Mutating an antibody Fv against a RusA family endodeoxyribonuclease

The target was a RusA family crossover junction endodeoxyribonuclease from Stenotrophomonas.

Target sequence: MRAQLGLALLDEPLRVRMTFTLPKPTSAPKRRVTLPSKLPDLSKLVRSTEDAITDAGLWRDDARVVECTASKRYPGEGAHALDAPGCVIEIERLLP

Starting Fv, with heavy (HC) and light (LC) chains each numbered sequentially: VH: QVQLKQSGAELMKPGASVKISCKATGYSIIIYPMEWVKQRPGHGLEWIGEIDPRDGKTNYNEKFKGKATLTADTSSNTAYMQLSSLTSEDSAVYYCARVRLFITIHSPLRLLVFWGQGTSVTVSS VL: DIQLTQSPASLSASVGETVTITCRASGNIYNNLAWYQQKQGKSPQLLVYNARLRMDGVPSRFSGSGSGTQYSLKINSLQPEDFGNYYCQHSNGGPFTFGGGTKLELK

Modelled complex:
Amino acid sequence: MRAQLGLALLDEPLRVRMTFTLPKPTSAPKRRVTLPSKLPDLSKLVRSTEDAITDAGLWRDDARVVECTASKRYPGEGAHALDAPGCVIEIERLLP
Amino acid sequence: QVQLKQSGAELMKPGASVKISCKATGYSIIIYPMEWVKQRPGHGLEWIGEIDPRDGKTNYNEKFKGKATLTADTSSNTAYMQLSSLTSEDSAVYYCARVRLFITIHSPLRLLVFWGQGTSVTVSS
Amino acid sequence: DIQLTQSPASLSASVGETVTITCRASGNIYNNLAWYQQKQGKSPQLLVYNARLRMDGVPSRFSGSGSGTQYSLKINSLQPEDFGNYYCQHSNGGPFTFGGGTKLELK
């Protein structure tokens, strides 16, 4: 996967939006959108993801991130929600 | 708010050249390439090429090499496309567009989210 | 280069019906497929990316599916505002390739 990215290193100031898709508990309503208000903490997901992106060499340093917004979703529920657990990251390049 | 505003409709004679402008507001064009797209009635959408305004580097769809010339002026925050040697095949609506960048499990995604309003070019005899 | 074939080229449906538009790629595109809606006289609007992911503000009645070379956009319970053209699109980090489009006409 990493080798296929072929990305130039993101080195500008960055605005980032993260959408985390989490496993839906079997006790949650099956047919209605619900919000994941349980563990894991959103801030821990964000930190872990920034570390992973940095380790993967996608951006020069997570210090380039000057604005970050994040949300949790269950699969298939809402914008940017994956059909299985994972993360979608939007990256906006800003002027230095 | 990112907005792309294009120049107005053009009525042109065969063999002439036309230059379409795309002025950006809400961001500086130096930080993203500008994409250009052609739409003929009944023919859908065709990507023409892109320009990186930082250094003027272009990448063209082979079908449009020699037809389209992309330029940019960072001081006016405006990208341009010139179409040369116009024929009836060049009658179309032309869009400028800019991507948003997303990362998923498999790859980075370049998604054409911001579009100009389109510029109609009509070539008549 | 990847070629995209959309079908049908046009279709008519009533409000409240469910329709499906398909897009076939000439080779595996690994879910790098987007769907656009273009209403009459307007610019294209991105609805779905990565085969299945909806953009902000896109109603849940729009759902994408597929893998490999076969992809679909399903519109449940059609509304009058869903009239227009639909395009699939692939990008491999370079060129943007579009399908031929599907004209959706409401009855």
């Amino acid at each position: 996967m990493r080798a296929q990215l072929g990305l130039a290193l993101l080195d500008e100031p960055l605005r980032v939006r993260m959408t985390f898709t989490l496993p839906k508990p079997t006790s949650a309503p099956k047919r209605r959108v619900t919000l994941p208000s349980k563990l894991p903490d959103l801030s821990k997901l964000v930190r872990s993801t920034e570390d992973a992106i940095t380790d993967a060499g996608l951006w020069r340093d997570d210090a380039r991130v000057v604005e970050c917004t994040a949300s949790k979703r269950y699969p298939g529920e809402g914008a940017h929600a994956l059909d299985a657990p994972g993360c979608v990251i939007e990256i906006e390049r800003l002027l230095p | 708010q990112v907005q792309l505003k294009q120049s107005g409709a053009e009525l042109m004679k065969p063999g002439a050249s036309v230059k379409i402008s795309c002025k950006a507001t809400g961001y500086s064009i130096i930080i993203y390439p500008m994409e250009w797209v052609k739409q003929r009635p009944g023919h859908g959408l065709e990507w023409i090429g892109e320009i990186d305004p930082r250094d003027g580097k272009t990448n063209y769809n082979e079908k449009f090499k020699g037809k389209a010339t992309l330029t940019a002026d960072t001081s006016s925050n405006t990208a341009y496309m010139q179409l040369s040697s116009l024929t009836s095949e060049d009658s179309a609506v032309y869009y400028c567009a800019r991507v948003r960048l997303f990362i998923t499990i498999h790859s980075p995604l370049r998604l054409l989210v911001f579009w100009g309003q389109g510029t109609s070019v009509t070539v008549s005899s | 280069d990847i070629q995209l074939t959309q079908s049908p080229a046009s279709l008519s449906a009533s409000v409240g019906e469910t329709v499906t538009i398909t897009c076939r790629a000439s080779g595996n595109i690994y879910n790098n497929l987007a769907w656009y809606q273009q209403k009459q006289g307007k610019s294209p609007q991105l609805l779905v990316y990565n085969a299945r992911l909806r953009m902000d503000g896109v109603p849940s009645r729009f759902s994408g599916s597929g893998s490999g070379t076969q992809y679909s956009l399903k519109i449940n319970s059609l509304q009058p505002e869903d009239f227009g053209n639909y395009y699939c699109q692939h990008s491999n980090g370079g060129p943007f390739t579009f399908g031929g489009g599907t004209k959706l006409e409401l009855k």

Everything said here about structure and binding comes from computational prediction rather than measurement.

1. The LC R54H/D56N variant was predicted to bind the target more weakly than the starting Fv. In CDR-L2, D56 had only grazed target H80, while R54 and both replacements had no steady partner. Such sparse contacts did not explain the loss, and the parent sequence was kept.

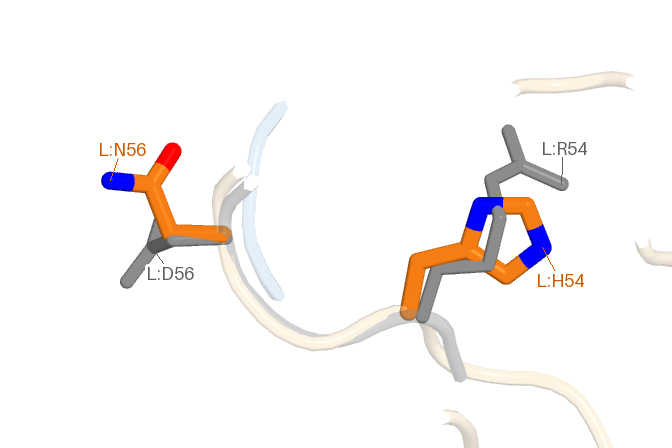
LC R54H/D56N with the old binder laid onto the new pose, old side chains gray and new ones orange; target residues, blue in other close-ups, are too distant to be drawn. Each close-up shows one of several predicted models, with close polar atoms joined by dashes; the description keeps to bonds found in a majority of the models.

2. HC S28G/Y32I yielded a binder expected to grip less firmly than the parent sequence. In CDR-H1, S28 had rested against target L95, and Y32 had lain against target R93 and hydrogen-bonded to its backbone. The smaller replacements hardly reached either residue, which probably outweighed a new salt bridge from HC R98 to target E92.

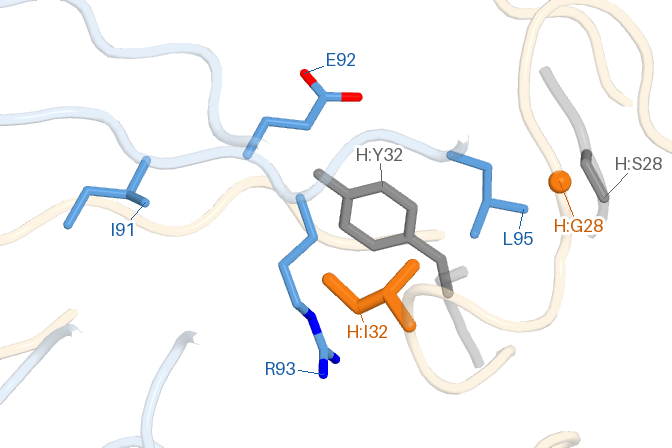
HC S28G/Y32I with target I91, E92, R93 and L95.

3. The binder bearing HC Y32F/I103M was predicted to stick about as well as the parent sequence, which was retained. F32 lost the hydrogen bond but stayed against target R93, hinting that the ring mattered more than the hydroxyl. In CDR-H3, M103 kept the backbone bond to target I89 and extended its packing from I91 to M1, L58 and I89, so a gain there could have masked a loss.

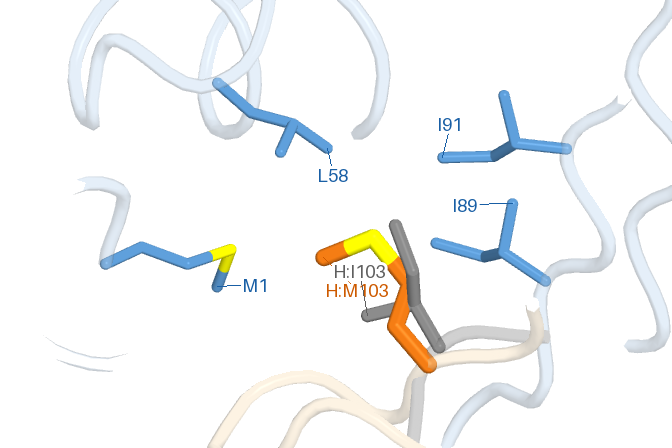
HC I103M with target M1, L58, I89 and I91.

4. Modelling HC F102W suggested much poorer binding. F102 had lain against target E90, between two CDR-H3 residues that paired their backbones with the target's strand. With tryptophan, the complex could not be placed reliably. The larger ring may have crowded that pairing, but this remained a guess.

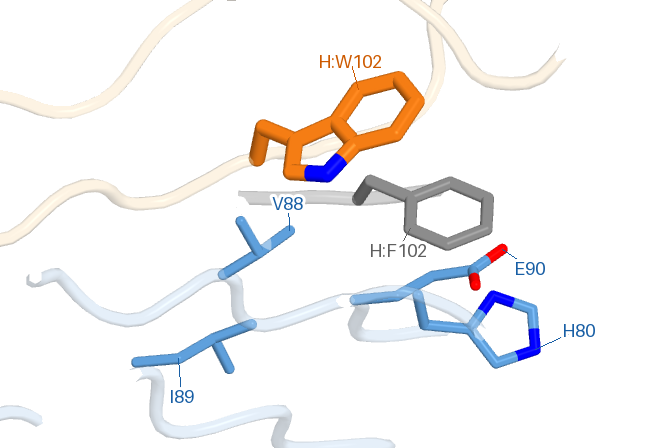
HC F102W with target H80, V88, I89 and E90.

5. All told, the HC R100K variant was predicted to bind more strongly, and it became the parent sequence. Lysine kept the salt bridge to target E90 and also packed against it, though it still sat near the positive target R17. HC Y32 and R98 both engaged target E92, by a hydrogen bond and a salt bridge respectively. The slimmer cation may have let its neighbours settle against this acidic stretch.

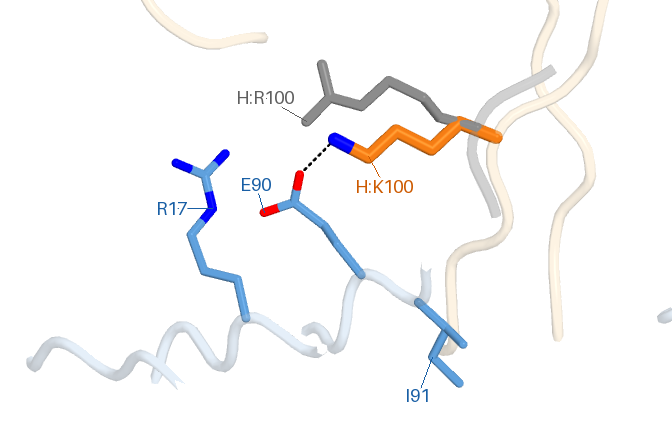
HC R100K with target R17, E90 and I91.

6. HC R98Y/F102Y gave a binder whose computed grip was far weaker than that of the parent sequence. Y102 lay against target E90 as phenylalanine had, but neutral Y98 could not replace the salt bridge to target E92, and HC Y32 lost its hydrogen bond there too. The missing charge was a plausible cause, though the added hydroxyl at 102 could have contributed.

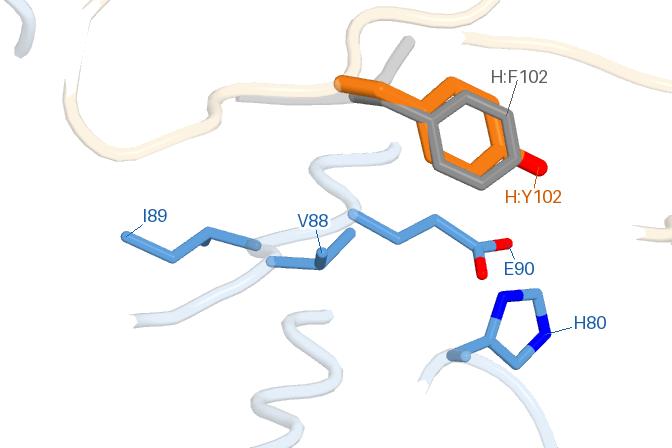
HC F102Y with target H80, V88, I89 and E90.

7. With HC Y32S and LC Y49H, the binder was predicted to stick far worse than the parent sequence. HC Y32 had packed and hydrogen-bonded with target E92 and R93, while LC Y49, a framework residue, had hydrogen-bonded to target H80 and covered H80 and V88. The shorter replacements merely brushed R93 and H80. New salt bridges elsewhere did not compensate, and neither mutation could be blamed alone.

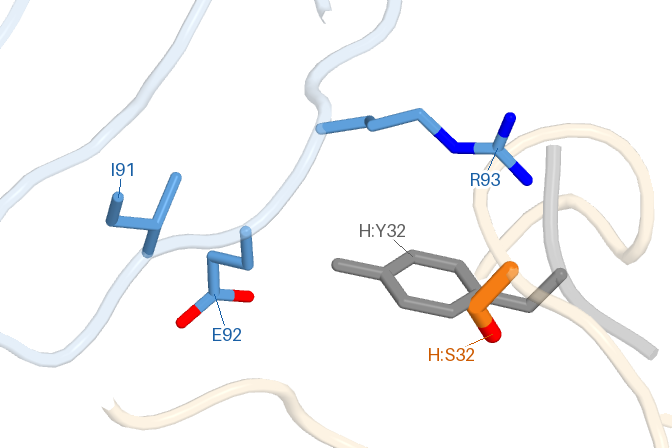
HC Y32S with target I91, E92 and R93.

8. Modelling HC P108V with LC L53S suggested essentially unchanged binding, so the parent sequence stayed. HC 108 moved from target Q4 and L5 to L7. LC 53 traded nonpolar contact with target A81 and L82 for contact with H80 and a hydrogen bond to the A81 backbone. These target loops seemed to offer roughly equivalent alternatives.

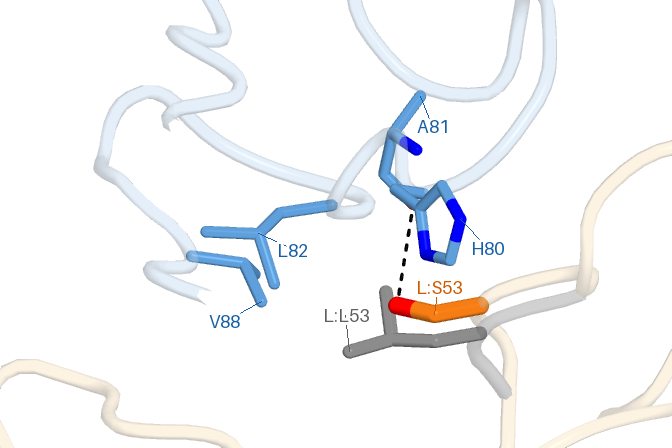
LC L53S with target H80, A81, L82 and V88.

9. The HC I105H/R110D variant was predicted to bind more strongly and replaced the parent sequence. Within CDR-H3, position 105 shifted from target G86 to L82. R110 had leaned on target L5, whereas D110 formed a salt bridge with target R2. An acid suited that positive partner, although the effect of the charge reversal was not separated from that of the histidine.

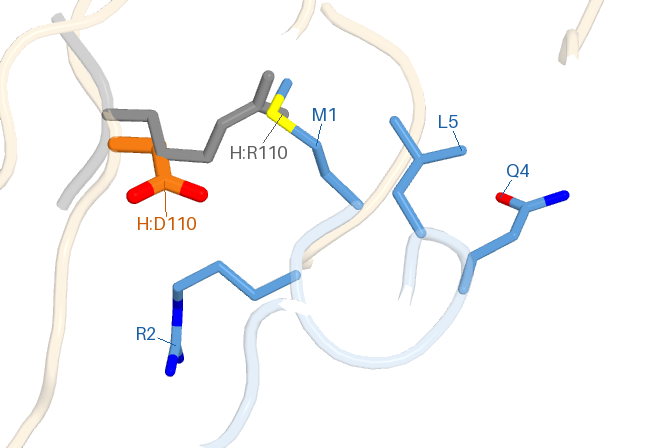
HC R110D with target M1, R2, Q4 and L5.

10. HC L101F/I103M yielded a binder expected to grip far less firmly than the parent sequence. Both backbone bonds to the target strand survived, but both side chains lost contact with target I91, and F101 also left target L10 for L5 and R93. Since I103M had been tolerated in step 3, albeit in another background, suspicion fell on the ring at 101, perhaps too bulky for the leucine's niche.

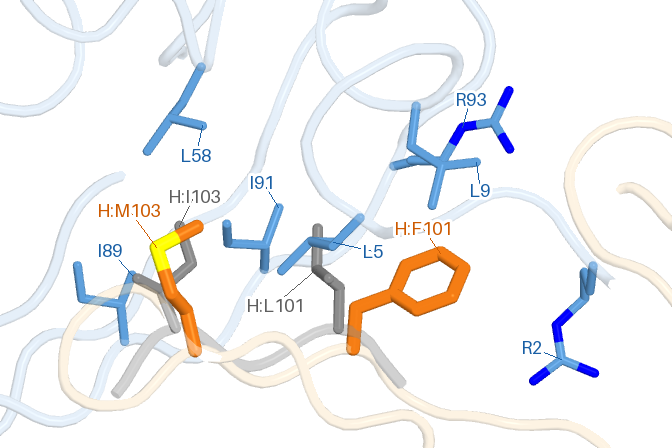
HC L101F/I103M with target R2, L5, L9, L58, I89, I91 and R93.

11. The binder bearing LC G94T was predicted to stick about as well as the parent sequence. The CDR-L3 glycine had no steady contact, and threonine only skimmed target A3 and Q4, presumably burying too little to matter. It was not carried forward.

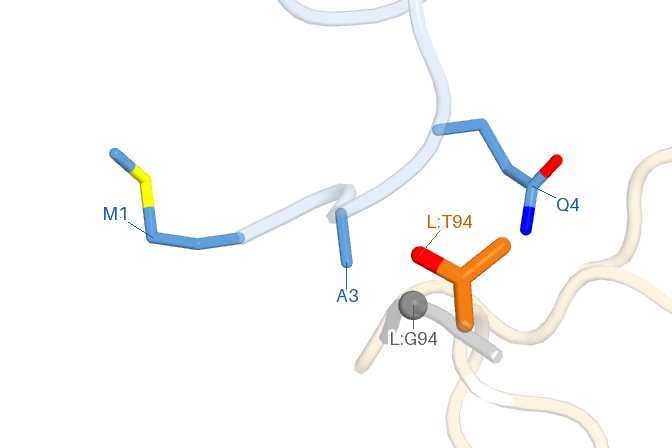
LC G94T with target M1, A3 and Q4.

12. Modelling LC L53Y suggested no real change in binding, and leucine stayed. Tyrosine kept the contact with target L82 and reached V88, but LC R52 lost its salt bridge to target D83 and LC R54 its backbone bond to target H80. Together with step 8, this implied a permissive position.

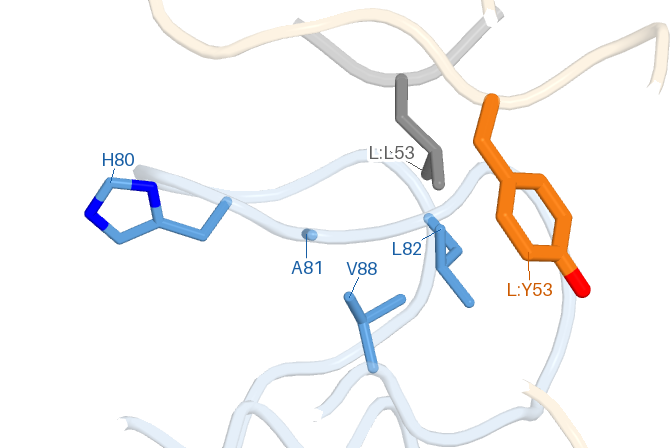
LC L53Y with target H80, A81, L82 and V88.

13. The HC R98S variant was predicted to bind far more weakly than the parent sequence. Serine, short and uncharged, lost the salt bridge to target E92, and HC Y32 let go of E92 as well. This single mutation supported the reading of step 6: the arginine seemed both to pair with the glutamate and to help hold it against the tyrosine.

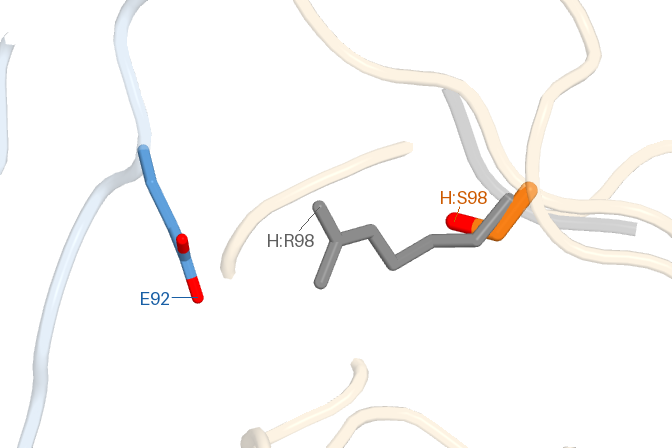
HC R98S with target E92.

14. HC I31L/H106M gave a binder with a firmer computed grip, and it became the parent sequence. L31 kept the backbone bond to target R93 and the packing against R93 and L94, and added L95. H106 had lacked a steady partner, whereas M106 reached A52 and I53 on a target helix. Both extended nonpolar contact, so either or both could have supplied the gain.

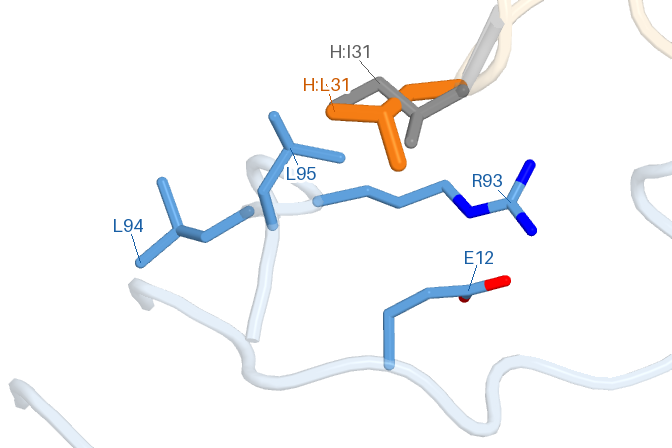
HC I31L with target E12, R93, L94 and L95.

15. The binder bearing HC T104V/P108L was predicted to stick about as well as the parent sequence, which was kept. Valine met target V88 just as the similarly shaped threonine had, suggesting that the hydroxyl was dispensable. L108 gave up the proline's contacts with target M1 and L58 at no evident net cost.

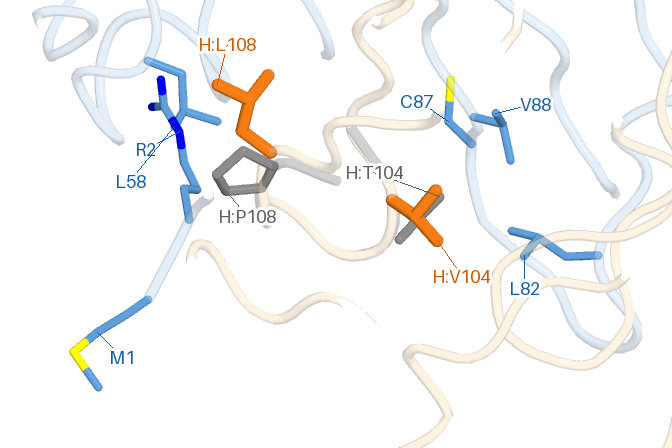
HC T104V/P108L with target M1, R2, L58, L82, C87 and V88.

16. Modelling LC S91A/G93I suggested much the same binding, and neither mutation was adopted. Position 91 stayed clear of the target. Unlike the glycine, I93 made a backbone hydrogen bond to target R2 and touched Q4, but these contacts with the N-terminal loop apparently added little.

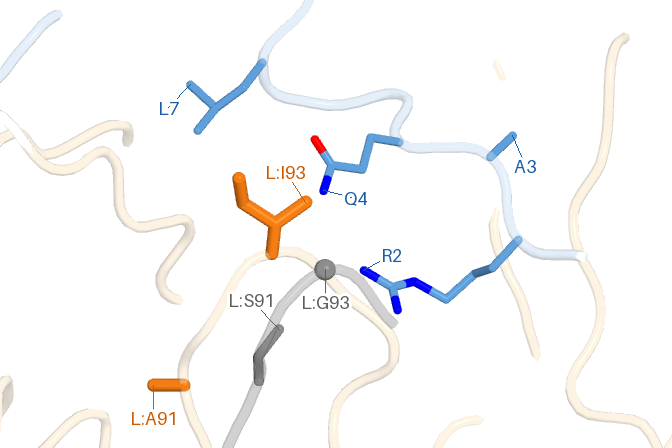
LC S91A/G93I with target R2, A3, Q4 and L7.

17. All told, the variant with HC T58R and LC G93N was predicted to bind no differently from the parent sequence, which stood. In CDR-H2, R58 lost the threonine's faint contact with target L5, while LC N93 gained an equally faint one with target M1. Both positions appeared peripheral.

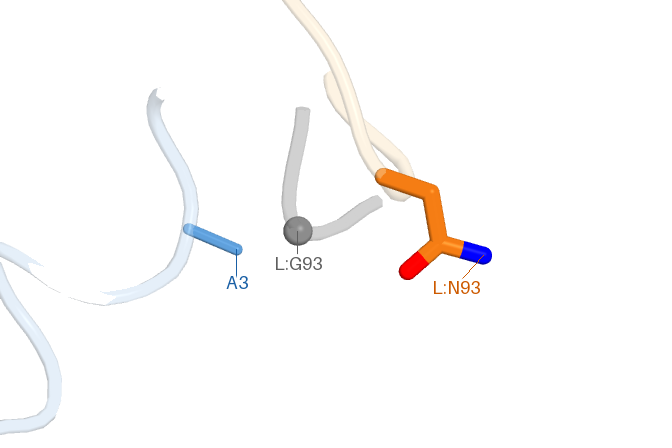
LC G93N with target A3.

The best design came from step 14 and carried HC I31L/R100K/I105H/H106M/R110D. It was predicted to bind far better than the starting Fv, with a confidently modelled interface.

Final Fv: VH: QVQLKQSGAELMKPGASVKISCKATGYSIILYPMEWVKQRPGHGLEWIGEIDPRDGKTNYNEKFKGKATLTADTSSNTAYMQLSSLTSEDSAVYYCARVKLFITHMSPLDLLVFWGQGTSVTVSS VL: DIQLTQSPASLSASVGETVTITCRASGNIYNNLAWYQQKQGKSPQLLVYNARLRMDGVPSRFSGSGSGTQYSLKINSLQPEDFGNYYCQHSNGGPFTFGGGTKLELK

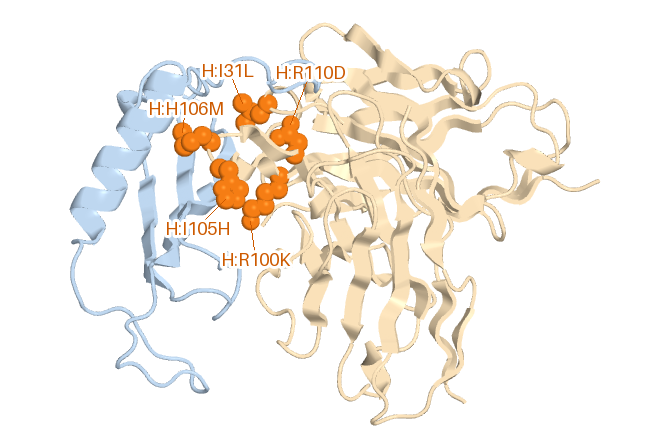
The whole final complex, with the target pale blue, the binder pale orange and side chains that differ from the start as orange spheres.

The predictions favored a binder built around the target strand from V88 to R93. HC L101 and I103 paired their backbones with target I91 and I89, and their aliphatic side chains covered a nonpolar patch including L10, L58 and I91. The strand's glutamates were best met by cations, with arginine at HC 98 for E92 and lysine rather than arginine at HC 100 for E90. HC F102 also lay against E90, and HC 32 appeared to need an aromatic ring against R93.

Around this core, the models favored HC L31 on the target's C-terminal leucines together with HC M106 on its helix, and HC D110 opposite target R2 together with HC H105, each tested only as a pair. LC Y49 and CDR-L2 held the target loop from H80 to D83, and LC R54 and D56 seemed worth keeping, since both hydrogen-bonded to H80 in the final model.

The predictions argued against removing the charge at HC 98, enlarging HC F102, placing a ring at HC 101 or shrinking the tyrosines at HC 32 and LC 49, although only HC R98S and F102W were tested singly. The mutations tried at HC 58, 104 and 108, at LC 53 and in CDR-L3 made little difference to predicted binding.